# Mutating an antibody Fv against a YgiT-type zinc finger protein

The target was a YgiT-type zinc finger domain-containing protein from Ignavibacteria bacterium RIFOXYC2_FULL_35_21, possibly just one domain of it.

Target sequence: MEQCTNCGSSEFTEGKVNKVFNIDGEVIVVDNVPAKICKKCGDESFSRDTLAHIQSIIYGKPKKYIKAKAFENA

Starting Fv: VH: QVQLVQSGAEVKKPGSSVKVSCKASGYTFTVSNINWVRQAPGQGLEWMGRVDVLAGVTDYAEKFKKRVTITADKSTSTAYMELSSLRSEDTAVYYCARLSYYFYTFAYWGQGTLVTVSS VL: EIVLTQSPDFQSVTPKEKVTITCSANSAVDEIYWYQQKPDQSPKLWVHGTSELESGVPSRFSGSGSGTDFTLTINSLEAEDAATYYCHHGTLYTSTFGGGTKVEIK

Modelled complex:
């Protein structure tokens, strides 16, 4: 029986999540990442293939940019 | 600032193994791609392999595939390279280097670890 | 598997003269990177993207080429340029280096 490594629940759902990485002063967003999500605690888990794909995106040149607001503009 | 600090020099006998460490600081280690490159005295640079810390995926040069194991420990931000069945030809300086994002270059290198294999 | 062949293995060059280092790949590659290494030091990234000089690299250096043939040029050799230069091709998964070109001041 498969259990959540964070809380021990056996109830999961499949979904898409956005992952944000802060790398060398840049913010990189990898959107729509397939994840297995614990229904109880919300812990996200990813397959090895998904993690490898995230790596290929992070190390590739950006294909699009998004606007962000800086803290000091408040 | 990004730093890669390697373990100290080692002297080994043929047939033994060596495990060199590479401690990273100044950046997010969990998304690192750490590569190992060696250089025998008076010789060129030779790529040995790499580890993708996030996915735990490794790739090794064919020459070393049967003898090298590259690992990473996220909790200590440290990568390791272990080379087994050492021969005198394995005498070299061993470097770790971080793969750059967007460009597949090595902008950050460890200081190197001399491994001497003497019979 | 990409194999890089550098030429020449060694050059002894009069100061202020031009140095040309070639790097040939066994099949077409998008880009080549160059490293400078001095004795007892780690290699330093010198040129990325075939022609983009790293910060602090003097403008007397230039990189060029495409396909299988690439060149690193020093248009007027200075004493501090004496070093070994390596070409490099890398992907997310693998890397390979040329055999190196040692440049000395005559």
């Amino acid at each position: 029986m498969e259990q959540c490594t964070n809380c021990g629940s056996s109830e999961f759902t499949e979904g898409k999540v956005n992952k944000v990485f802060n790398i060398d002063g840049e913010v990189i967003v990898v959107d729509n990442v397939p994840a297995k999500i614990c229904k109880k605690c919300g812990d996200e888990s990813f397959s090895r293939d998904t993690l490898a794909h995230i790596q290929s995106i992070i190390y590739g040149k950006p294909k699009k940019y998004i606007k962000a607001k800086a803290f000091e503009n408040a | 600032q990004v730093q890669l600090v390697q373990s100290g020099a080692e002297v080994k006998k043929p047939g033994s193994s060596v495990k060199v460490s590479c401690k990273a600081s100044g950046y997010t280690f969990t998304v690192s791609n750490i590569n190992w490159v060696r250089q025998a005295p008076g010789q060129g640079l030779e790529w040995m392999g790499r580890v993708d810390v996030l996915a735990g995926v490794t790739d090794y040069a064919e020459k070393f595939k049967k003898r090298v194991t590259i690992t990473a420990d996220k909790s200590t931000s440290t990568a390791y390279m272990e080379l087994s069945s050492l021969r005198s030809e394995d005498t070299a300086v061993y470097y770790c280097a971080r793969l750059s994002y967007y460009f597949y270059t090595f902008a950050y290198w460890g200081q190197g670890t001399l491994v001497t294999v003497s019979s | 598997e990409i194999v890089l062949t550098q030429s020449p293995d060694f050059q002894s060059v009069t100061p202020k003269e031009k140095v040309t280092i070639t790097c040939s790949a066994n099949s077409a590659v998008d880009e080549i990177y160059w490293y400078q290494q001095k004795p007892d030091q780690s290699p330093k990234l010198w040129v990325h993207g075939t022609s983009e000089l790293e910060s602090g690299v003097p403008s007397r250096f230039s990189g060029s080429g495409s396909g299988t043939d690439f060149t690193l040029t020093i248009n007027s050799l200075e004493a501090e340029d004496a070093a070994t230069y390596y070409c490099h091709h890398g992907t997310l998964y693998t890397s390979t280096f040329g055999g190196g070109t040692k440049v000395e001041i005559k």

The site combined a helical stretch from Arg48 to Tyr59, the following loop (Gly60 to Pro62), and strand and loop residues between Phe21 and Ile28. Target residues appear without a prefix, while H: and L: mark the binder's heavy and light chains, each numbered sequentially. The parent was always the best design so far. All structures and binding changes here are computational predictions, not observations.

## Design 1

H:Tyr101 in CDR-H3 was mutated to Ile. The tyrosine's contacts were unknown because the starting Fv could not be placed reliably. Upon mutation, the complex was predicted to form more readily, and this design became the parent.

The isoleucine lay against Ile23, Asp24, Glu26, Ile58 and Tyr59. A compact, branched side chain probably suited this partly hydrophobic patch better than a large ring.

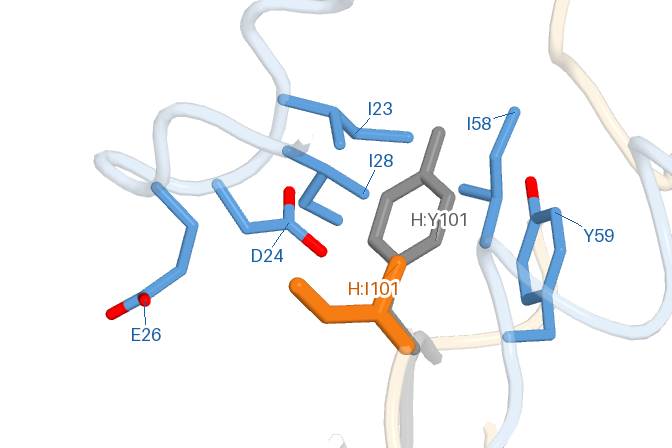
H:Tyr101 to Ile near Ile23, Ile58 and Tyr59, with the old side chain gray, the new one orange and target residues blue. These views use one predicted model apiece and draw its polar contacts as dashes; the description keeps to bonds found in a majority of the models.

## Design 2

H:Asn33 to Ile was paired with H:Phe103 to Tyr. The asparagine had touched Tyr59 and made a backbone hydrogen bond to it, while the phenylalanine rested on Lys61. The model scored this as an improvement, and both mutations were kept.

The contacts stayed the same and so did not explain the gain. Isoleucine may have offered Tyr59 a better nonpolar surface, but neither mutation was tested alone.

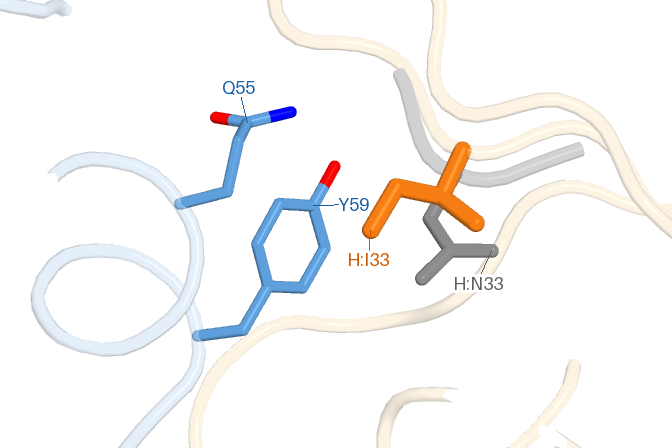
H:Asn33 to Ile beside Gln55 and Tyr59.

## Design 3

H:Thr28 to Val accompanied H:Ile101 to Met. The threonine only grazed Asn22, whereas the isoleucine held its patch and made a backbone hydrogen bond to Asp24. Predicted binding moved downward, and the parent stood.

Valine was equally peripheral. Methionine reached Ile28 but lost Asp24 and Glu26, making its altered fit the likelier cause.

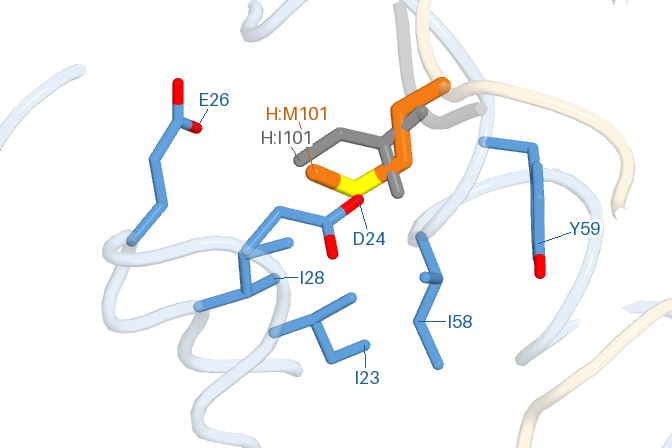
H:Ile101 to Met among Ile23, Asp24, Glu26 and Ile28.

## Design 4

H:Ile33 to Gln and H:Tyr104 to Asn replaced two residues that lay against Tyr59. Following these mutations, the complex showed severely impaired binding in the model, and both were discarded.

No dependable pose remained. Putting polar amides at both positions plausibly stripped Tyr59 of nonpolar cover.

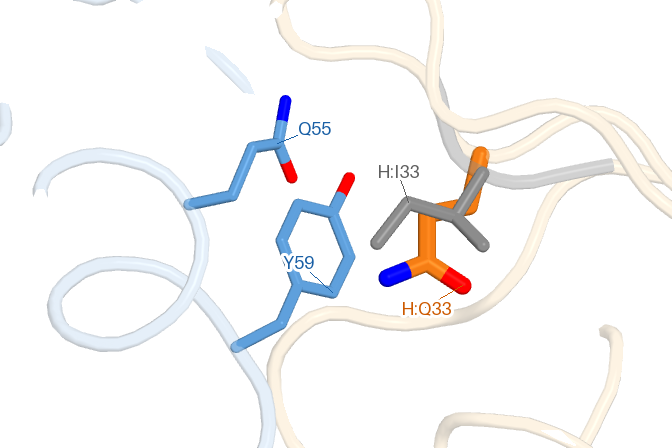
H:Ile33 to Gln beside Gln55 and Tyr59.

## Design 5

H:Tyr102 was mutated to Leu. The tyrosine had touched Glu26, Lys61 and Pro62, with a hydrogen bond to Glu26 and another, backbone to backbone, with Tyr59. The complex was predicted to form less readily, so tyrosine stayed.

Leucine retained only the packing on Glu26, and H:Ile101 lost its bond to Asp24. The ring's reach and its hydroxyl probably helped seat the whole loop.

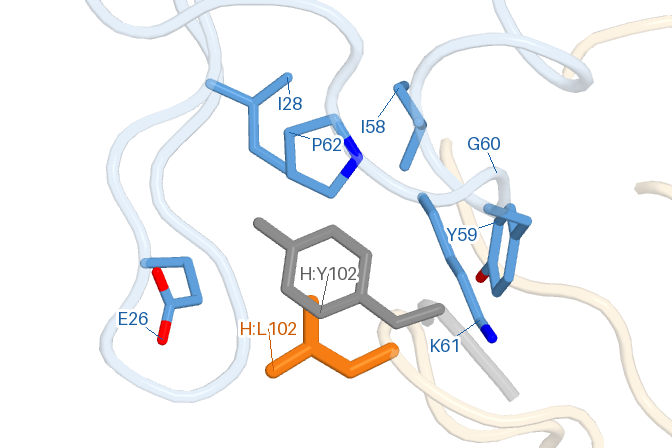
H:Tyr102 to Leu near Glu26, Tyr59, Lys61 and Pro62.

## Design 6

H:Leu54 to Val was combined with H:Tyr103 to Met. The leucine, in CDR-H2, had covered Leu51, Ile54 and Gln55, and the tyrosine had rested on Lys61. The prediction was a large regression, and the pair was dropped.

The Fv could no longer be placed with confidence. Valine may have been too short to reach the helix, and methionine lacked a flat face for the lysine. Either could have contributed.

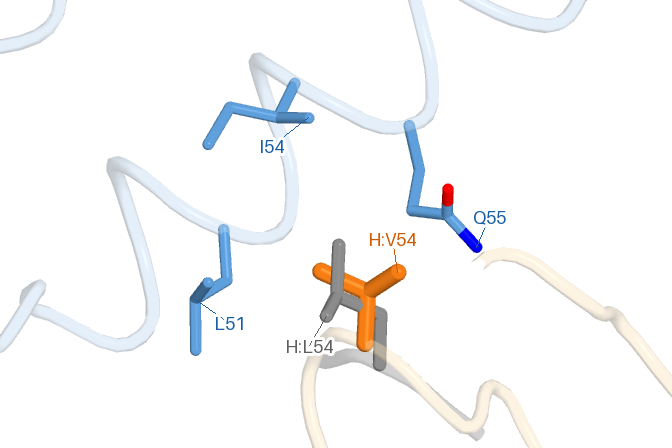
H:Leu54 to Val beside Leu51, Ile54 and Gln55.

## Design 7

H:Tyr103 to Phe came with L:Leu92 to Tyr. The old residues had touched Lys61 and the Ser56–Tyr59 pair, respectively. Per the model, binding declined, leaving the parent in place.

Phenylalanine still met Lys61, but L:Tyr92 traded Tyr59 for Gln55. H:Val31 and H:Leu54 lost hydrophobic contacts, and H:Ile33 lost its backbone bond. The bulkier light-chain residue may have nudged the Fv off the helix, although the missing hydroxyl at H:103 could also have mattered.

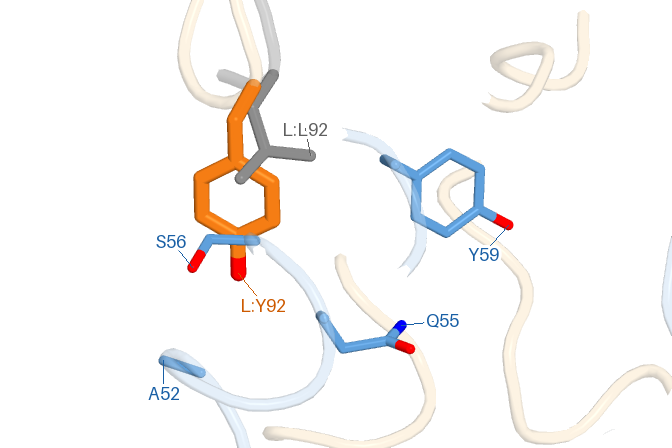
L:Leu92 to Tyr near Gln55, Ser56 and Tyr59.

## Design 8

H:Leu99 to Gln and H:Ile101 to Arg altered CDR-H3. The leucine had touched Tyr59, and the isoleucine the patch around Ile23 and Ile58. Computed binding was badly impaired, and neither mutation was retained.

No reliable pose emerged. Although Asp24 and Glu26 might seem inviting to arginine, any attraction apparently could not offset replacing two hydrophobic residues with polar ones.

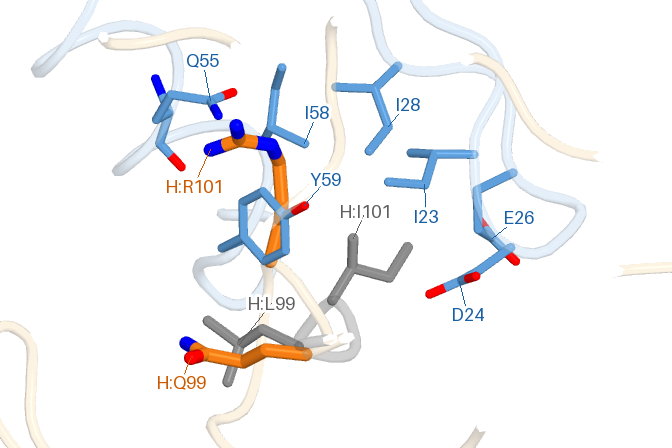
H:Leu99 to Gln and H:Ile101 to Arg near Ile23, Asp24, Glu26 and Tyr59.

## Design 9

H:Leu54 to Glu was paired with H:Ala55 to Gly. Together, the old residues had covered Leu51, Ala52, Ile54 and Gln55. The complex was predicted to form far less readily, and the parent stood.

The model found no convincing placement. Glutamate would have brought charge to a nonpolar helix face, while glycine removed a methyl group and may have loosened the loop.

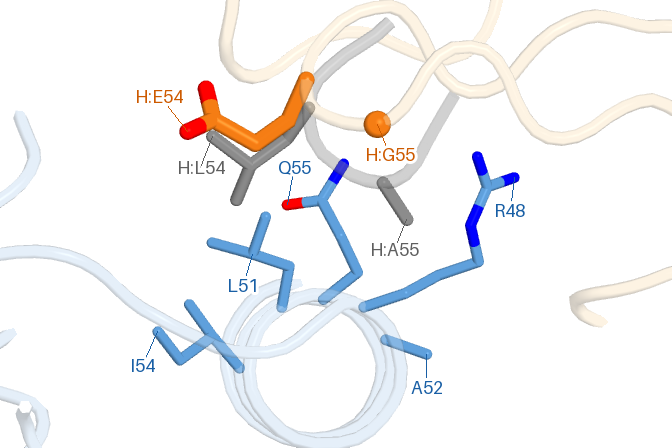
H:Leu54 to Glu and H:Ala55 to Gly near Leu51, Ala52 and Ile54.

## Design 10

H:Tyr103, resting on Lys61, was mutated to Arg. The model rated this a regression, so tyrosine was kept.

Arginine left Lys61 and merely brushed Tyr59. Lys61 also lost its contact with H:Tyr102 and its salt bridge with L:Glu31. A positive charge replacing an aromatic face likely disturbed the lysine's surroundings.

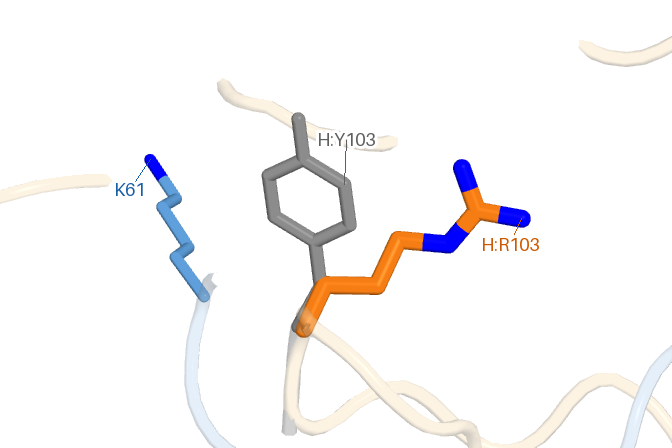
H:Tyr103 to Arg beside Lys61.

## Design 11

H:Val31 to Ile accompanied H:Gly56 to Arg. The valine had touched Phe21 and Ile58 and made backbone hydrogen bonds to Gln55 and Tyr59, while the glycine's backbone bonded to Arg48. Predicted binding moved upward, and both mutations entered the parent.

Isoleucine preserved valine's contacts and added Ile23, while H:Arg56 sat near the like-charged Arg48. Fuller hydrophobic packing may have outweighed that repulsion, but several other contacts shifted too, and neither mutation was isolated.

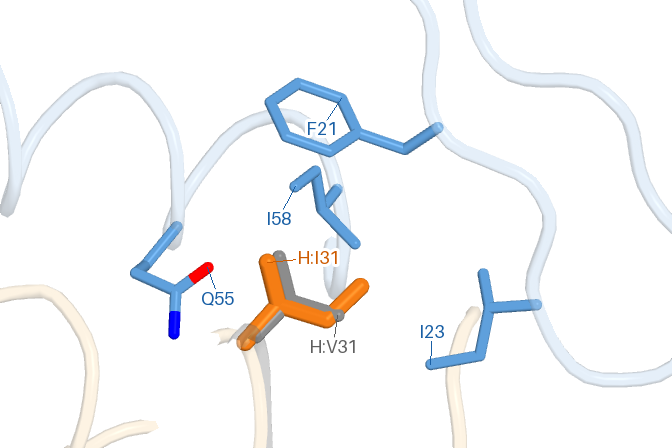
H:Val31 to Ile among Phe21, Ile23 and Ile58.

## Design 12

H:Asp52, which touched Gln55 and hydrogen-bonded to it, was mutated to Glu. The modelled complex showed impaired binding, and aspartate stayed.

Glutamate kept the packing but lost the hydrogen bond, and gains elsewhere did not compensate. With charge unchanged, the extra methylene probably misplaced the carboxylate.

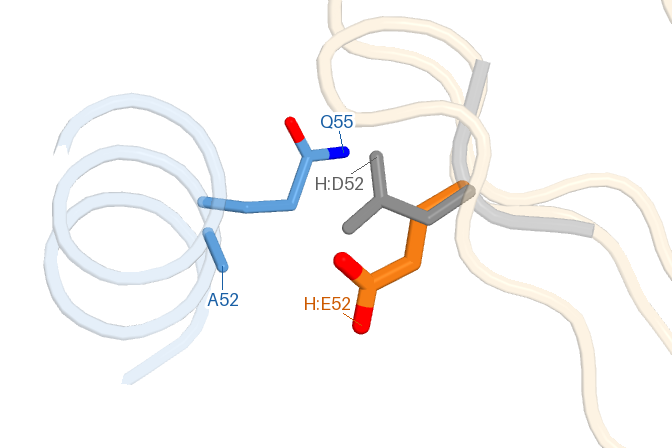
H:Asp52 to Glu near Ala52 and Gln55.

## Design 13

H:Ile33 to Asn and H:Tyr104 to Glu changed two neighbors of Tyr59. The complex was predicted to form much less readily, and both were rejected.

The pose became uncertain. Asparagine at H:33 had supported a pose in design 1, which cast more suspicion on the glutamate, though the background had since changed.

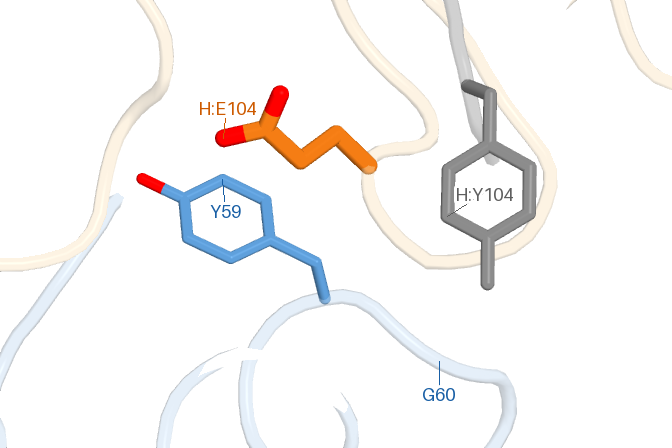
H:Tyr104 to Glu beside Tyr59 and Gly60.

## Design 14

H:Ser32 to Arg was combined with H:Ala55 to Leu. The serine had skimmed Gln55 and Tyr59, and the alanine had sat against Leu51 and Ala52. The prediction was a steep regression, so the parent stood.

The Fv shifted. Arginine formed a salt bridge with Asp24, and leucine met Phe21, Ile54, Gln55 and Ile58, but H:Ile31 lost Phe21, Ile58 and its bond to Gln55. The larger side chains probably did not fit the earlier pose, and their attractive contacts came at the expense of better ones.

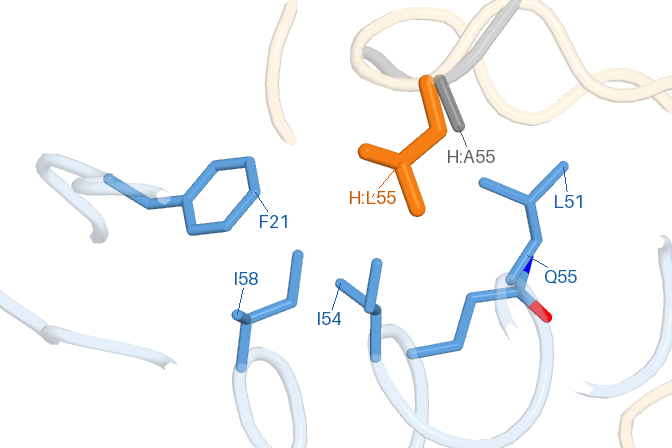
H:Ala55 to Leu near Phe21, Leu51, Ile54 and Ile58.

## Design 15

H:Thr28 to Asn came with H:Val57 to Ile. The threonine had grazed Asn22, and the valine had leaned on Arg48. Per the model, binding rose, and both mutations were kept.

Each new residue had the same partner as before, and a few contacts elsewhere disappeared. Isoleucine may have covered the arginine's aliphatic stem better, but the contacts did not explain the gain.

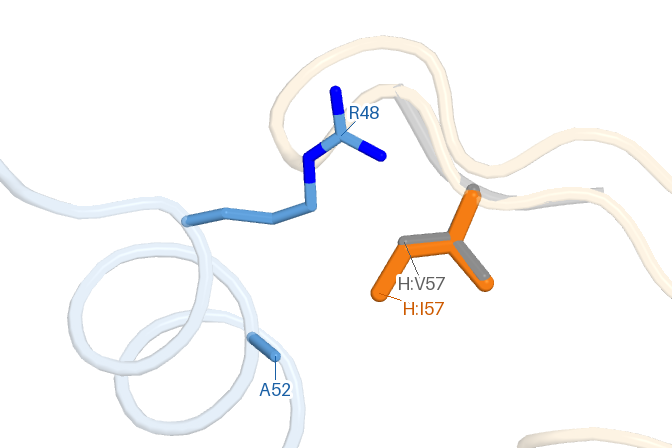
H:Val57 to Ile near Arg48 and Ala52.

## The resulting Fv

Design 15 was the best overall, with far better predicted binding than the start and a moderately confident interface. It carried H:Asn28, H:Ile31, H:Ile33, H:Arg56, H:Ile57, H:Ile101 and H:Tyr103.

Final sequence: VH: QVQLVQSGAEVKKPGSSVKVSCKASGYNFTISIINWVRQAPGQGLEWMGRVDVLARITDYAEKFKKRVTITADKSTSTAYMELSSLRSEDTAVYYCARLSIYYYTFAYWGQGTLVTVSS VL: EIVLTQSPDFQSVTPKEKVTITCSANSAVDEIYWYQQKPDQSPKLWVHGTSELESGVPSRFSGSGSGTDFTLTINSLEAEDAATYYCHHGTLYTSTFGGGTKVEIK

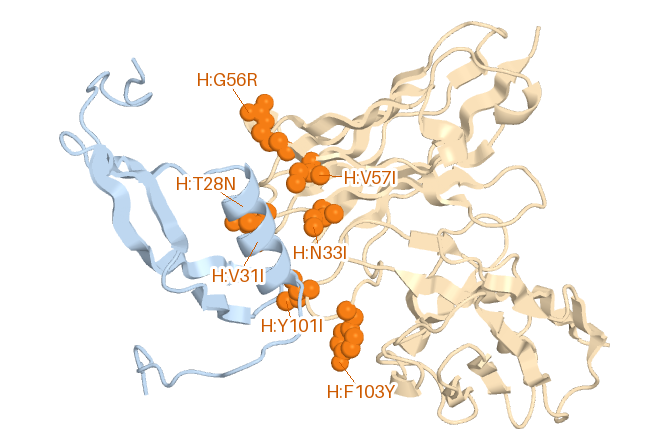
The final complex, with the target pale blue, the binder pale orange and the mutated side chains as orange spheres.

## What the target wants

The predictions favored nonpolar cover around Tyr59, supplied by H:Ile33, H:Leu99, H:Tyr104 and L:Leu92. Branched aliphatic residues suited the adjoining surfaces: H:Ile31 against Phe21, Ile23 and Ile58, H:Ile101 against Ile23 and Tyr59, and H:Leu54 against Leu51, with a small H:Ala55 beside it.

The preferred polar contacts were H:Asp52 with Gln55, H:Tyr102 with Glu26, and salt bridges from H:Arg98 to Asp24 and L:Glu31 to Lys61. Lys61 also favored an aromatic neighbor at H:103.

The predictions argued against arginine at H:103, lengthening H:Asp52 and losing the tyrosine at H:102. Evidence from paired mutations also discouraged polar or charged replacements at H:54, H:99, H:101 and H:104, and extra bulk at H:32, H:55 and L:92.